Designing a nanobody against a Cytophaga sigma subunit

A surface that mixes leucines and aromatic rings with acidic and basic side chains poses a chemical problem: a binder must cover the nonpolar patches without burying a charge that has no partner. Such was the largely helical site on this target, a specialized sigma subunit of DNA-directed RNA polymerase from Cytophaga, possibly represented by just one domain. Every structure and every effect on binding described here came from computation, not experiment.

Target sequence: MKDINRTIVECIKNRQNEKALSYLYSHTLKKVKGYILSNSGTQDEANDIFQDAVIIFFKSVIENKFEDNLSVDAYLFTISKNLWINAAKRKRKLVHVDIEDQHLSAESYNQLDSMISAEKRKALDIAYSKLEDACRKLLGLVAYEKLSMKELQEKMQLSSENAAKTMHYRCKQSFHKIIKENSDLLNILKP

Starting nanobody: QVQLVESGGGLVQPGGSLRLSCAASGSSISFIPMGWYRQAPGKQRELVAHISSLGRTNYADSVKGRFTISRDNAKNTVYLQMNSLKPEDTAVYYCNELRLRILLLLLLLFGGGGSWGQGTQVTVSS

The two are predicted to dock like this:
Amino acid sequence: MKDINRTIVECIKNRQNEKALSYLYSHTLKKVKGYILSNSGTQDEANDIFQDAVIIFFKSVIENKFEDNLSVDAYLFTISKNLWINAAKRKRKLVHVDIEDQHLSAESYNQLDSMISAEKRKALDIAYSKLEDACRKLLGLVAYEKLSMKELQEKMQLSSENAAKTMHYRCKQSFHKIIKENSDLLNILKP
Amino acid sequence: QVQLVESGGGLVQPGGSLRLSCAASGSSISFIPMGWYRQAPGKQRELVAHISSLGRTNYADSVKGRFTISRDNAKNTVYLQMNSLKPEDTAVYYCNELRLRILLLLLLLFGGGGSWGQGTQVTVSS
Repeated sequence: MKDINRTIVECIKNRQNEKALSYLYSHTLKKVKGYILSNSGTQDEANDIFQDAVIIFFKSVIENKFEDNLSVDAYLFTISKNLWINAAKRKRKLVHVDIEDQHLSAESYNQLDSMISAEKRKALDIAYSKLEDACRKLLGLVAYEKLSMKELQEKMQLSSENAAKTMHYRCKQSFHKIIKENSDLLNILKP
Repeated sequence: QVQLVESGGGLVQPGGSLRLSCAASGSSISFIPMGWYRQAPGKQRELVAHISSLGRTNYADSVKGRFTISRDNAKNTVYLQMNSLKPEDTAVYYCNELRLRILLLLLLLFGGGGSWGQGTQVTVSS
């Protein structure tokens, strides 16, 4: 009988994050992708923005700063829109973005440590460990450092920005293939 | 698979210092943020310091100004310099990768309704 918004907030506060993440990634993400794709973004950019928005939302709930009467979808959409507007400004200026704003404090990490269930974490770790070293390096840089394609090219010592884009795509395909070809991992990681 | 070995712990008087080392083998950790955690008996494990792949650091309030995390990527090693130690710092100290952002990215690449959801499931029974 509880509405979905209150249910999600209660799950996060009780460290039962799997239901909350499943809803956000299967439902709310679609709205965010629609907006960003319609506003000159790519799917990779939409996914990146949404990941940051989810972290901000979880932190807000854990710190008791999220009001119970608010729509989770509307809140995440608003955060994602604001993050996208700022990211689009930085992209047009062709300047390095200060990534310290995206570096979580130790307290935030302690609060968010269990966002992903132990079962899914183990499955993701297994799949990630099967990637080539170069792909683990590239995906790690993408996840943690928010680099431009030029910066990624330089860190990976690649011949061009297009080579970095191609490698990024191939590494994502390799990760997907590893999971698809392993039924135990696939069954655990299905929504 | 990355293997992590902590060393440098011991007994020290209040006000003393220790330097912990976390040596990684099996894979490079140069592109991954790393953290030092501690767990006192009967308490939850807590992250006390972390360092990004580019050297940016952050600390829990309880250790700011006393602890310094650093990394030497050429040696595939992370350090925790602990100064002005207090009895409340008594714990088992662990290093680990900070995996939140990479795990969320990997979950999104696979399961978030995104990259490859266009399959048709056929189930044949008996």

Residues are numbered sequentially along each chain, not by an antibody scheme. Each step made several replacements in the parent sequence, the best design up to then, so an outcome belongs to the whole set.

Step 1. The CDR3 replacements L107G and G112L had a negative predicted effect, and the parent sequence stayed. Binder L107 had only grazed target L124, and binder G112 target Y25. The variant could not be placed reliably on the target, and such light contacts do not explain why.

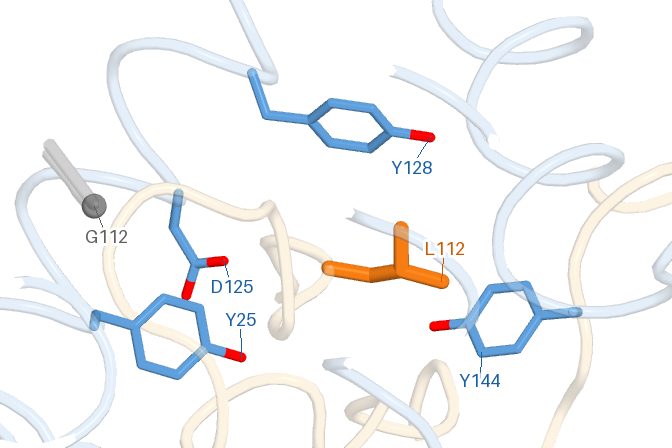
G112L overlaid on the parent's pose near target Y25, D125, Y128 and Y144, with the old residue gray, the new one orange and the target's residues blue. Each close-up shows one of several predicted models, with close polar atoms joined by dashes; the text follows the consensus of the predictions, so the two can differ.

Step 2. For Y59F in CDR2 with R99E and L104I in CDR3, the predicted effect was negative. Binder Y59 had brushed target A106 and E107, binder R99 had formed a salt bridge with target D125, and binder L104 had rested against target Q51, I55, M115 and I116. No dependable complex emerged, perhaps because the new glutamate would repel the aspartate.

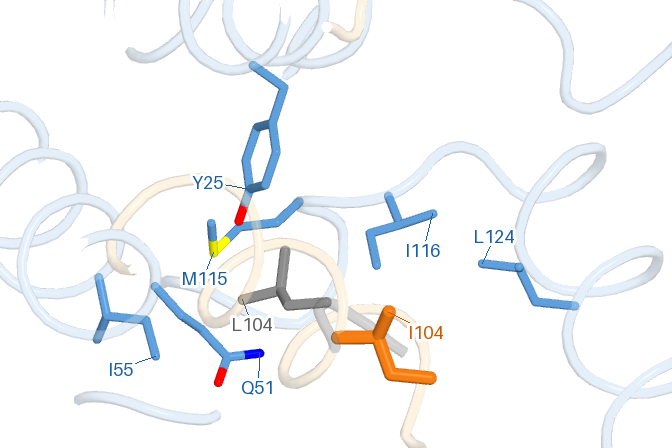
L104I overlaid on the parent's pose, with target Q51, I55, M115 and I116.

Step 3. F31R in CDR1, with L104M and F110R in CDR3, gave a negative predicted effect and was discarded. Binder F31 had lain against target R136, K137 and L141, and binder F110 against target I179, L186 and L189. The variant's position was uncertain. Arginine plausibly suited neither the basic patch nor the oily one, and the methionine's role could not be separated.

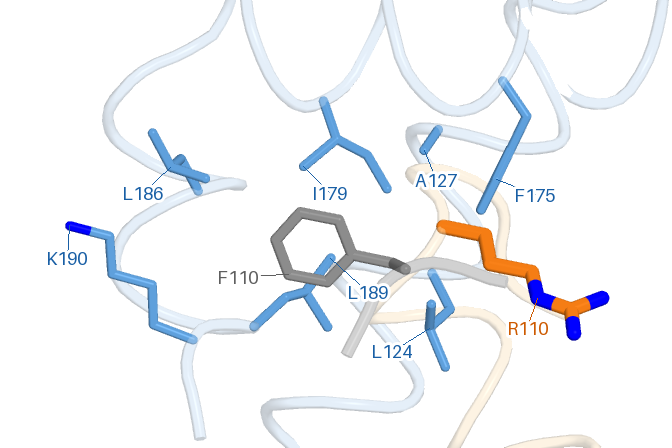
F110R overlaid on the parent's pose, with target I179, L186 and L189.

Step 4. The predicted effect of P33R in CDR1 with L98Y and R101D in CDR3 was negative. Binder P33, L98 and R101 had all touched target Y144, and R101 had also paired with target D52. No reliable arrangement was found. Crowding around the tyrosine, or an acid facing another acid, may have been responsible.

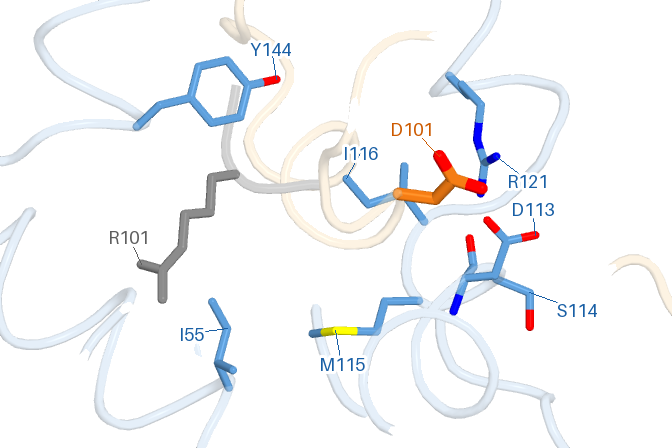
R101D overlaid on the parent's pose, with target I55, R121 and Y144.

Step 5. I102L, G111Q and G112W, all in CDR3, had a positive predicted effect and gave a new parent sequence. The binder settled differently. Its L102 kept contact with target Y128, A143 and Y144 but lost L139. Where glycines had offered little, binder Q111 hydrogen-bonded to the backbone of target L189 and touched P191, while binder W112 covered target L21, S22 and Y25. The added coverage probably helped.

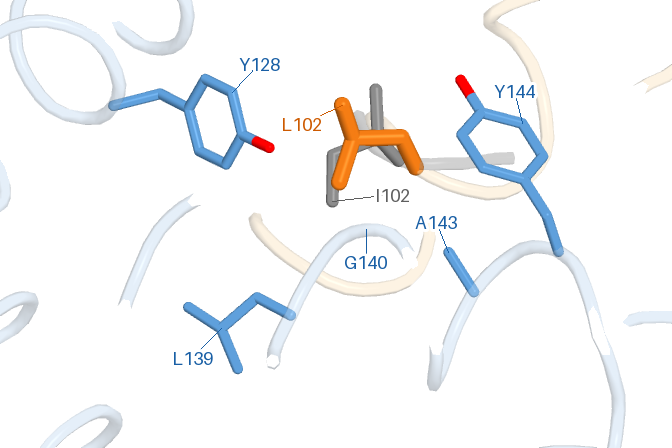
I102L with target Y128, L139, A143 and Y144.

Step 6. With E97Y, L104S and Q111Y in CDR3, the predicted effect was strongly negative. Binder E97 had no consistent partner, but the other replacements removed the glutamine that bonded to target L189 and the leucine that met target I55, M115 and I116. The complex could not be modelled with confidence. Serine was probably too small and polar for that nonpolar patch.

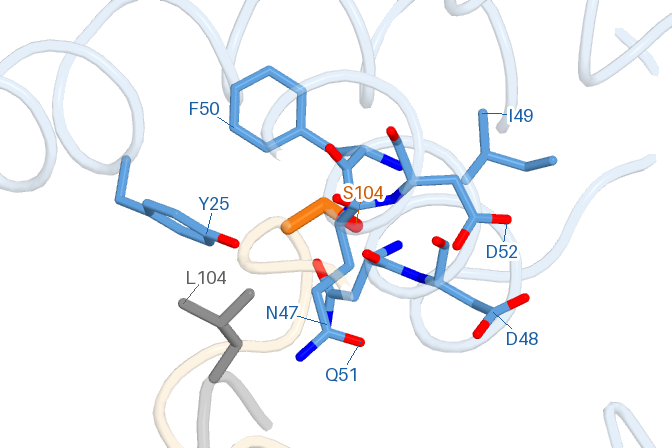
L104S overlaid on the parent's pose, with target N47, D48, Q51 and D52.

Step 7. A large negative predicted effect followed S53I in CDR2 with L106P and W112G in CDR3. Binder S53 had no lasting contact in this parent, whereas binder L106 had met target Y128 and F175, and binder W112 had covered the patch around target Y25. The variant found no secure placement. Losing the indole could have mattered, as could proline's restriction of the backbone.

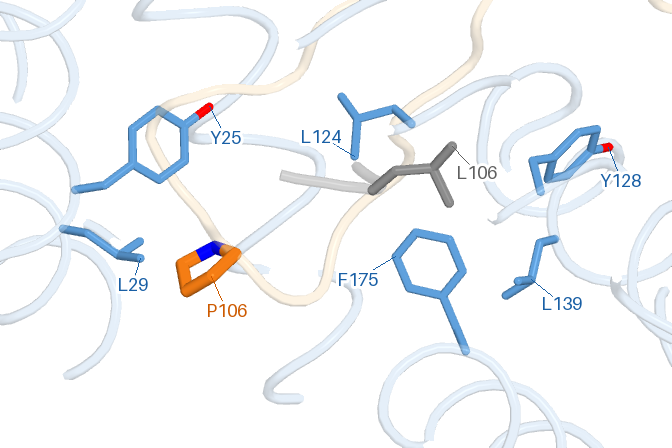
L106P overlaid on the parent's pose, with target Y128, L139 and F175.

Step 8. L103D and W112G in CDR3 had a strongly negative predicted effect, leaving the parent unchanged. Binder L103 had leaned on target R121 and L124, and the tryptophan's cover of target L21, S22 and Y25 was again removed. No trustworthy model resulted. Although aspartate might pair with arginine, it would be costly to bury beside leucine.

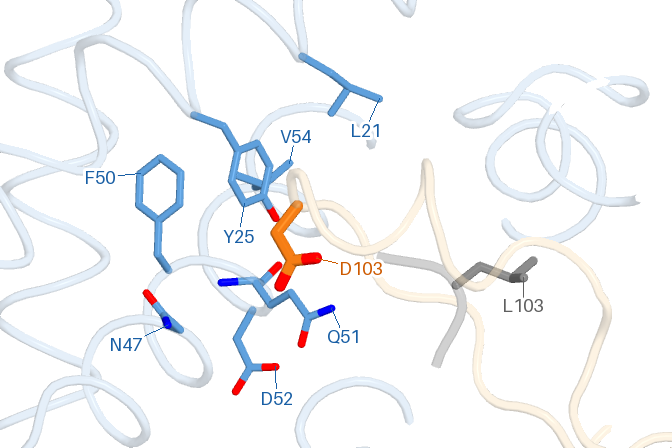
L103D overlaid on the parent's pose, with target L21, Y25, F50 and Q51.

Step 9. For R99L and L100F in CDR3, the predicted effect was positive, and both were carried forward. The binder shifted, and its position 99 traded the salt bridge with target D125 for contact with target R121 and L124 and a backbone hydrogen bond to D113. Binder F100 kept target I55 and L112 but lost Y109 and M115. Elsewhere, binder I32 reached target Y128, and binder Y37 bonded to target D113. The salt bridge thus appeared dispensable.

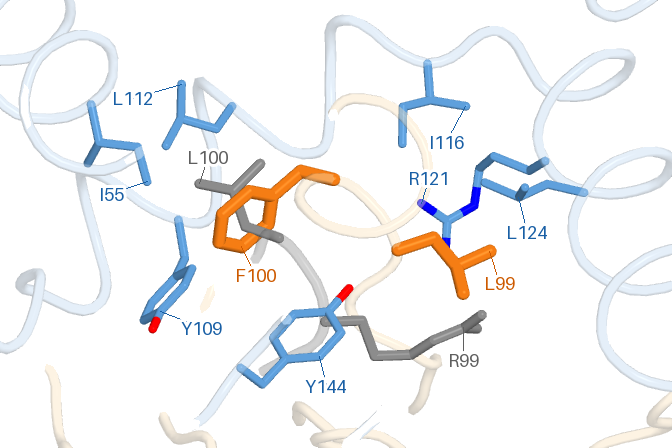
R99L and L100F with target I55, L112, R121 and L124.

Step 10. S27T in CDR1 with L109T and W112I in CDR3 produced a negative predicted effect. Binder position 27 still only skimmed target S129 and R136. Binder T109 met target H176, where leucine had met K172 and F175. Binder W112 had no stable contact in this parent, and isoleucine merely brushed target Q43, N47 and K172. Lost nonpolar contact, including that between binder F100 and target I55, may explain the decline.

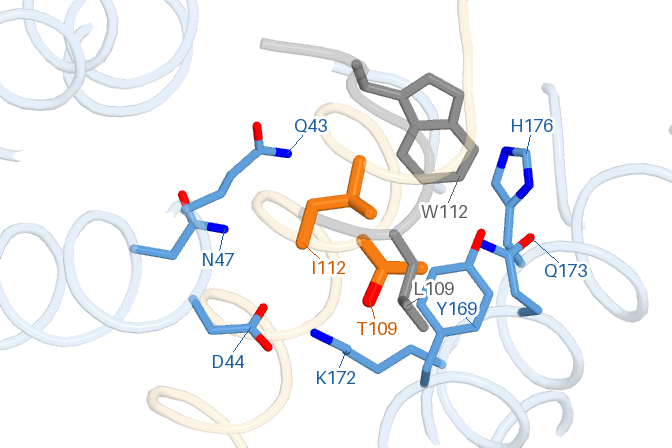
W112I and L109T with target N47, K172 and H176, the parent overlaid on the new pose.

Step 11. The predicted effect of P33N in CDR1 and L107M in CDR3 was strongly negative. Binder position 33 still touched target Y144, and position 107 still touched target L21, Y25 and P191, so the local contacts offer no explanation. Farther away, binder L98 gained target Y144, but binder I32 lost target Y128 and Y144, and framework L47 lost target Y109.

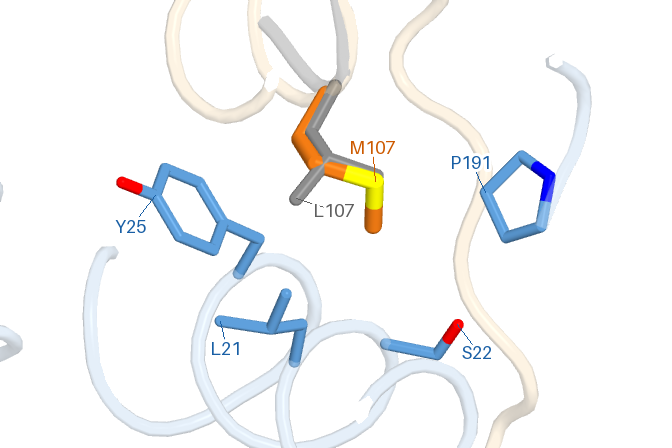
L107M with target L21, S22, Y25 and P191.

Step 12. N58G in CDR2 with R101Y and L109K in CDR3 had a positive predicted effect, making this variant the parent sequence. Binder position 58 lost its hydrogen bond to the backbone of target A106. Binder Y101 gave up the salt bridge to target D52 but added contact with target I55 and Y109, kept A143 and Y144, and removed a positive charge near target K146. Binder K109 formed salt bridges with target D44 and D48, despite lying against target K172. As the binder moved, its S53 and L54 gained backbone hydrogen bonds to target E145. Better placement of charge was a plausible contributor.

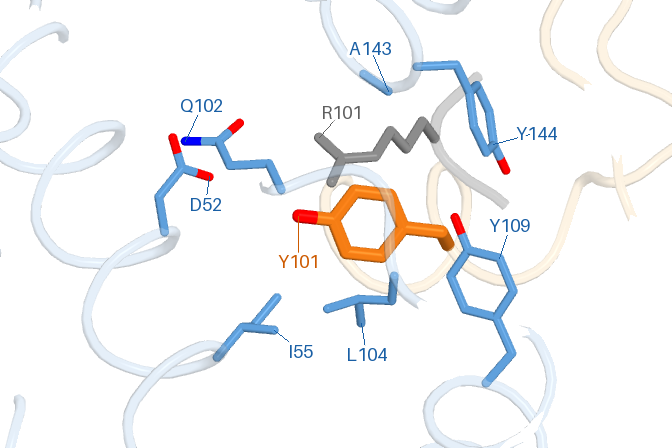
R101Y with target D52, I55, Y109 and Y144, the parent overlaid on the new pose.

Step 13. S30G and F31D in CDR1 had a large negative predicted effect and were dropped. Binder S30 had no regular partner, while binder F31 had rested on target K137. The variant's placement was unresolved. A lysine offers a hydrocarbon stem as well as a charge, and the ring may have suited that stem better than an acid did.

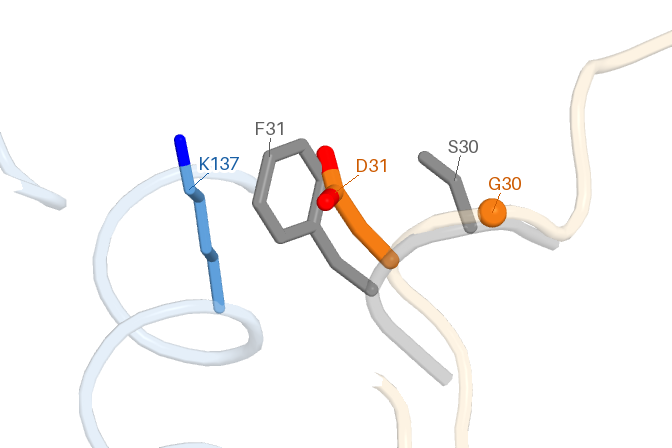
F31D and S30G overlaid on the parent's pose, with target K137.

Step 14. For I29L, F31D and P33N in CDR1, the predicted effect was strongly negative. Binder I29 had made no consistent contact, and binder F31 and P33 had met target K137 and Y144, respectively. No convincing complex formed in the model. Sharing F31D with the previous step made that replacement a suspect, though it was not isolated.

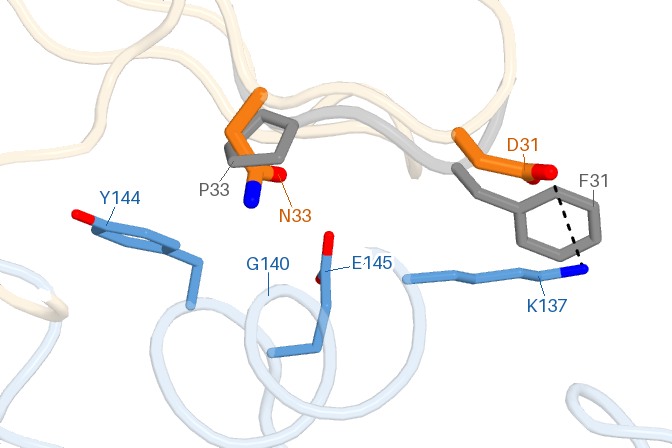
F31D and P33N with target K137, G140, Y144 and E145.

Step 15. H50Y and G58I in CDR2, with L104I in CDR3, gave a strongly negative predicted effect. Binder H50 had hydrogen-bonded to the backbone of target L104 and touched A106 and Y109, whereas tyrosine met target Y144 instead. Binder I58, replacing a glycine that grazed target A106, reached target L104 and S105. Binder I104 exchanged target I55 for L112, and binder Y101 lost its backbone bond to target Y144. The added bulk in CDR2 may have disturbed the fit.

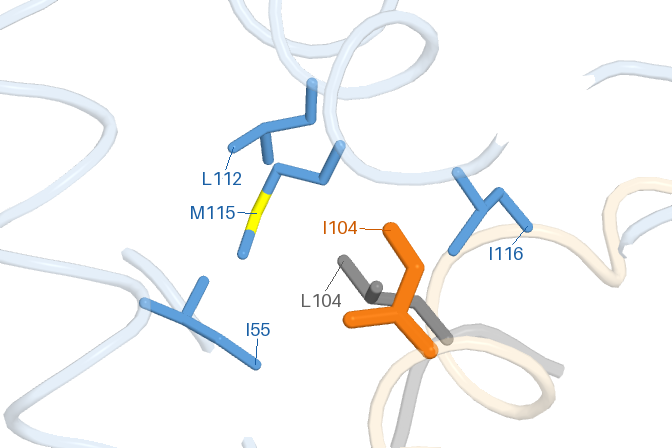
L104I with target I55, L112, M115 and I116.

Step 16. The predicted effect was strongly negative for H50S in CDR2 with Y101F and W112L in CDR3. In a shifted complex, binder S50 lost the histidine's hydrogen bond and only skimmed target L104. Binder F101 kept target Y144 but lost I55, Y109 and A143. Binder L112 found no lasting partner, where tryptophan had covered target L21, S22 and Y25. The smaller side chains apparently left too much uncovered.

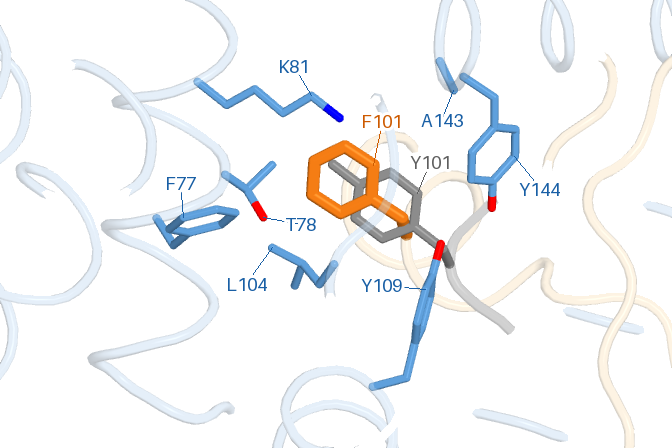
Y101F with target L104, Y109, A143 and Y144.

Step 17. P33N in CDR1 and S53I in CDR2 had a positive predicted effect and were kept. Binder N33 stayed against target Y144 and added a hydrogen bond to the backbone of target G140, which proline could not donate. Binder I53 lost serine's side-chain bond to target E145, kept the backbone bond and gained contact with target L141. Both replacements had appeared in rejected variants, so their value probably depended on the accompanying changes and the parent.

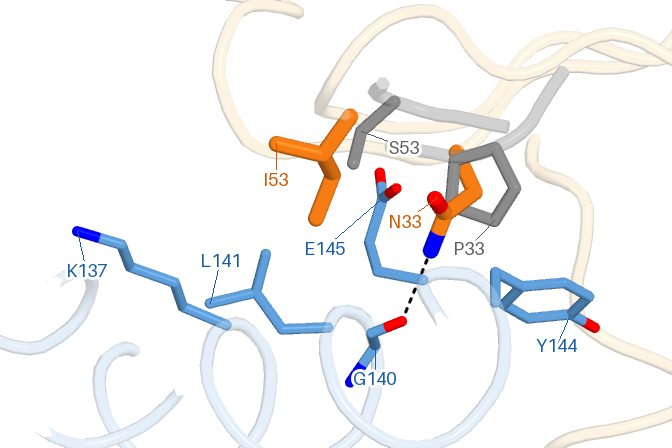
S53I and P33N with target G140, L141, Y144 and E145.

The design from step 17 was the best overall, with a confidently modelled interface and a large positive predicted effect relative to the start. It carried P33N, S53I, N58G, R99L, L100F, R101Y, I102L, L109K, G111Q and G112W.

Final nanobody: QVQLVESGGGLVQPGGSLRLSCAASGSSISFINMGWYRQAPGKQRELVAHISILGRTGYADSVKGRFTISRDNAKNTVYLQMNSLKPEDTAVYYCNELLFYLLLLLLLKFQWGGSWGQGTQVTVSS

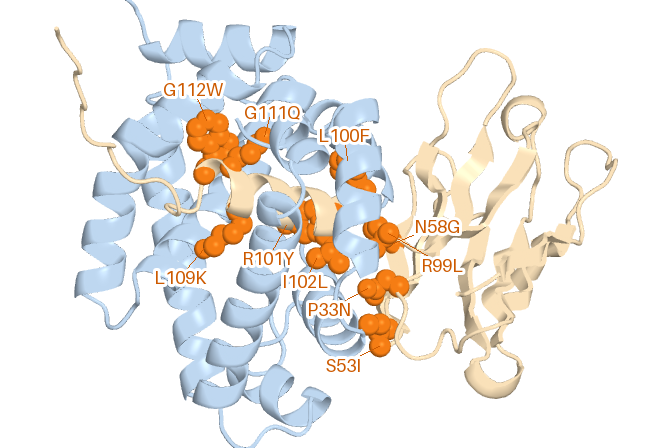
The final complex, with the target pale blue, the binder pale orange and side chains that differ from the start as orange spheres.

The predictions favored a largely nonpolar CDR3 spread across the target's helices. Target Y144 was a hub, met by binder N33, L98, Y101 and L102, with the last three also bonding to it through their backbones. Leucines suited binder positions 99 and 102 to 108, facing target residues such as I55, M115, L124, Y128 and F175. Aromatic rings were favored at binder 31 against target K137, at 100 against target L112, at 101 against target Y109, at 110 against target I179, L186 and L189, and at 112, as tryptophan, against target L21 and Y25.

Polar groups were favored where they had partners: binder K109 beside target D44 and D48, and binder N33, H50 and Q111 reaching the target's backbone. Binder I53 combined nonpolar contact with a backbone bond to target E145. The predictions disfavored sets that put charge at binder 31, 103 or 110, put acids at 99 or 101, replaced binder H50 or L104, or shrank W112. Because no replacement was tested alone, these remain inferences about combinations.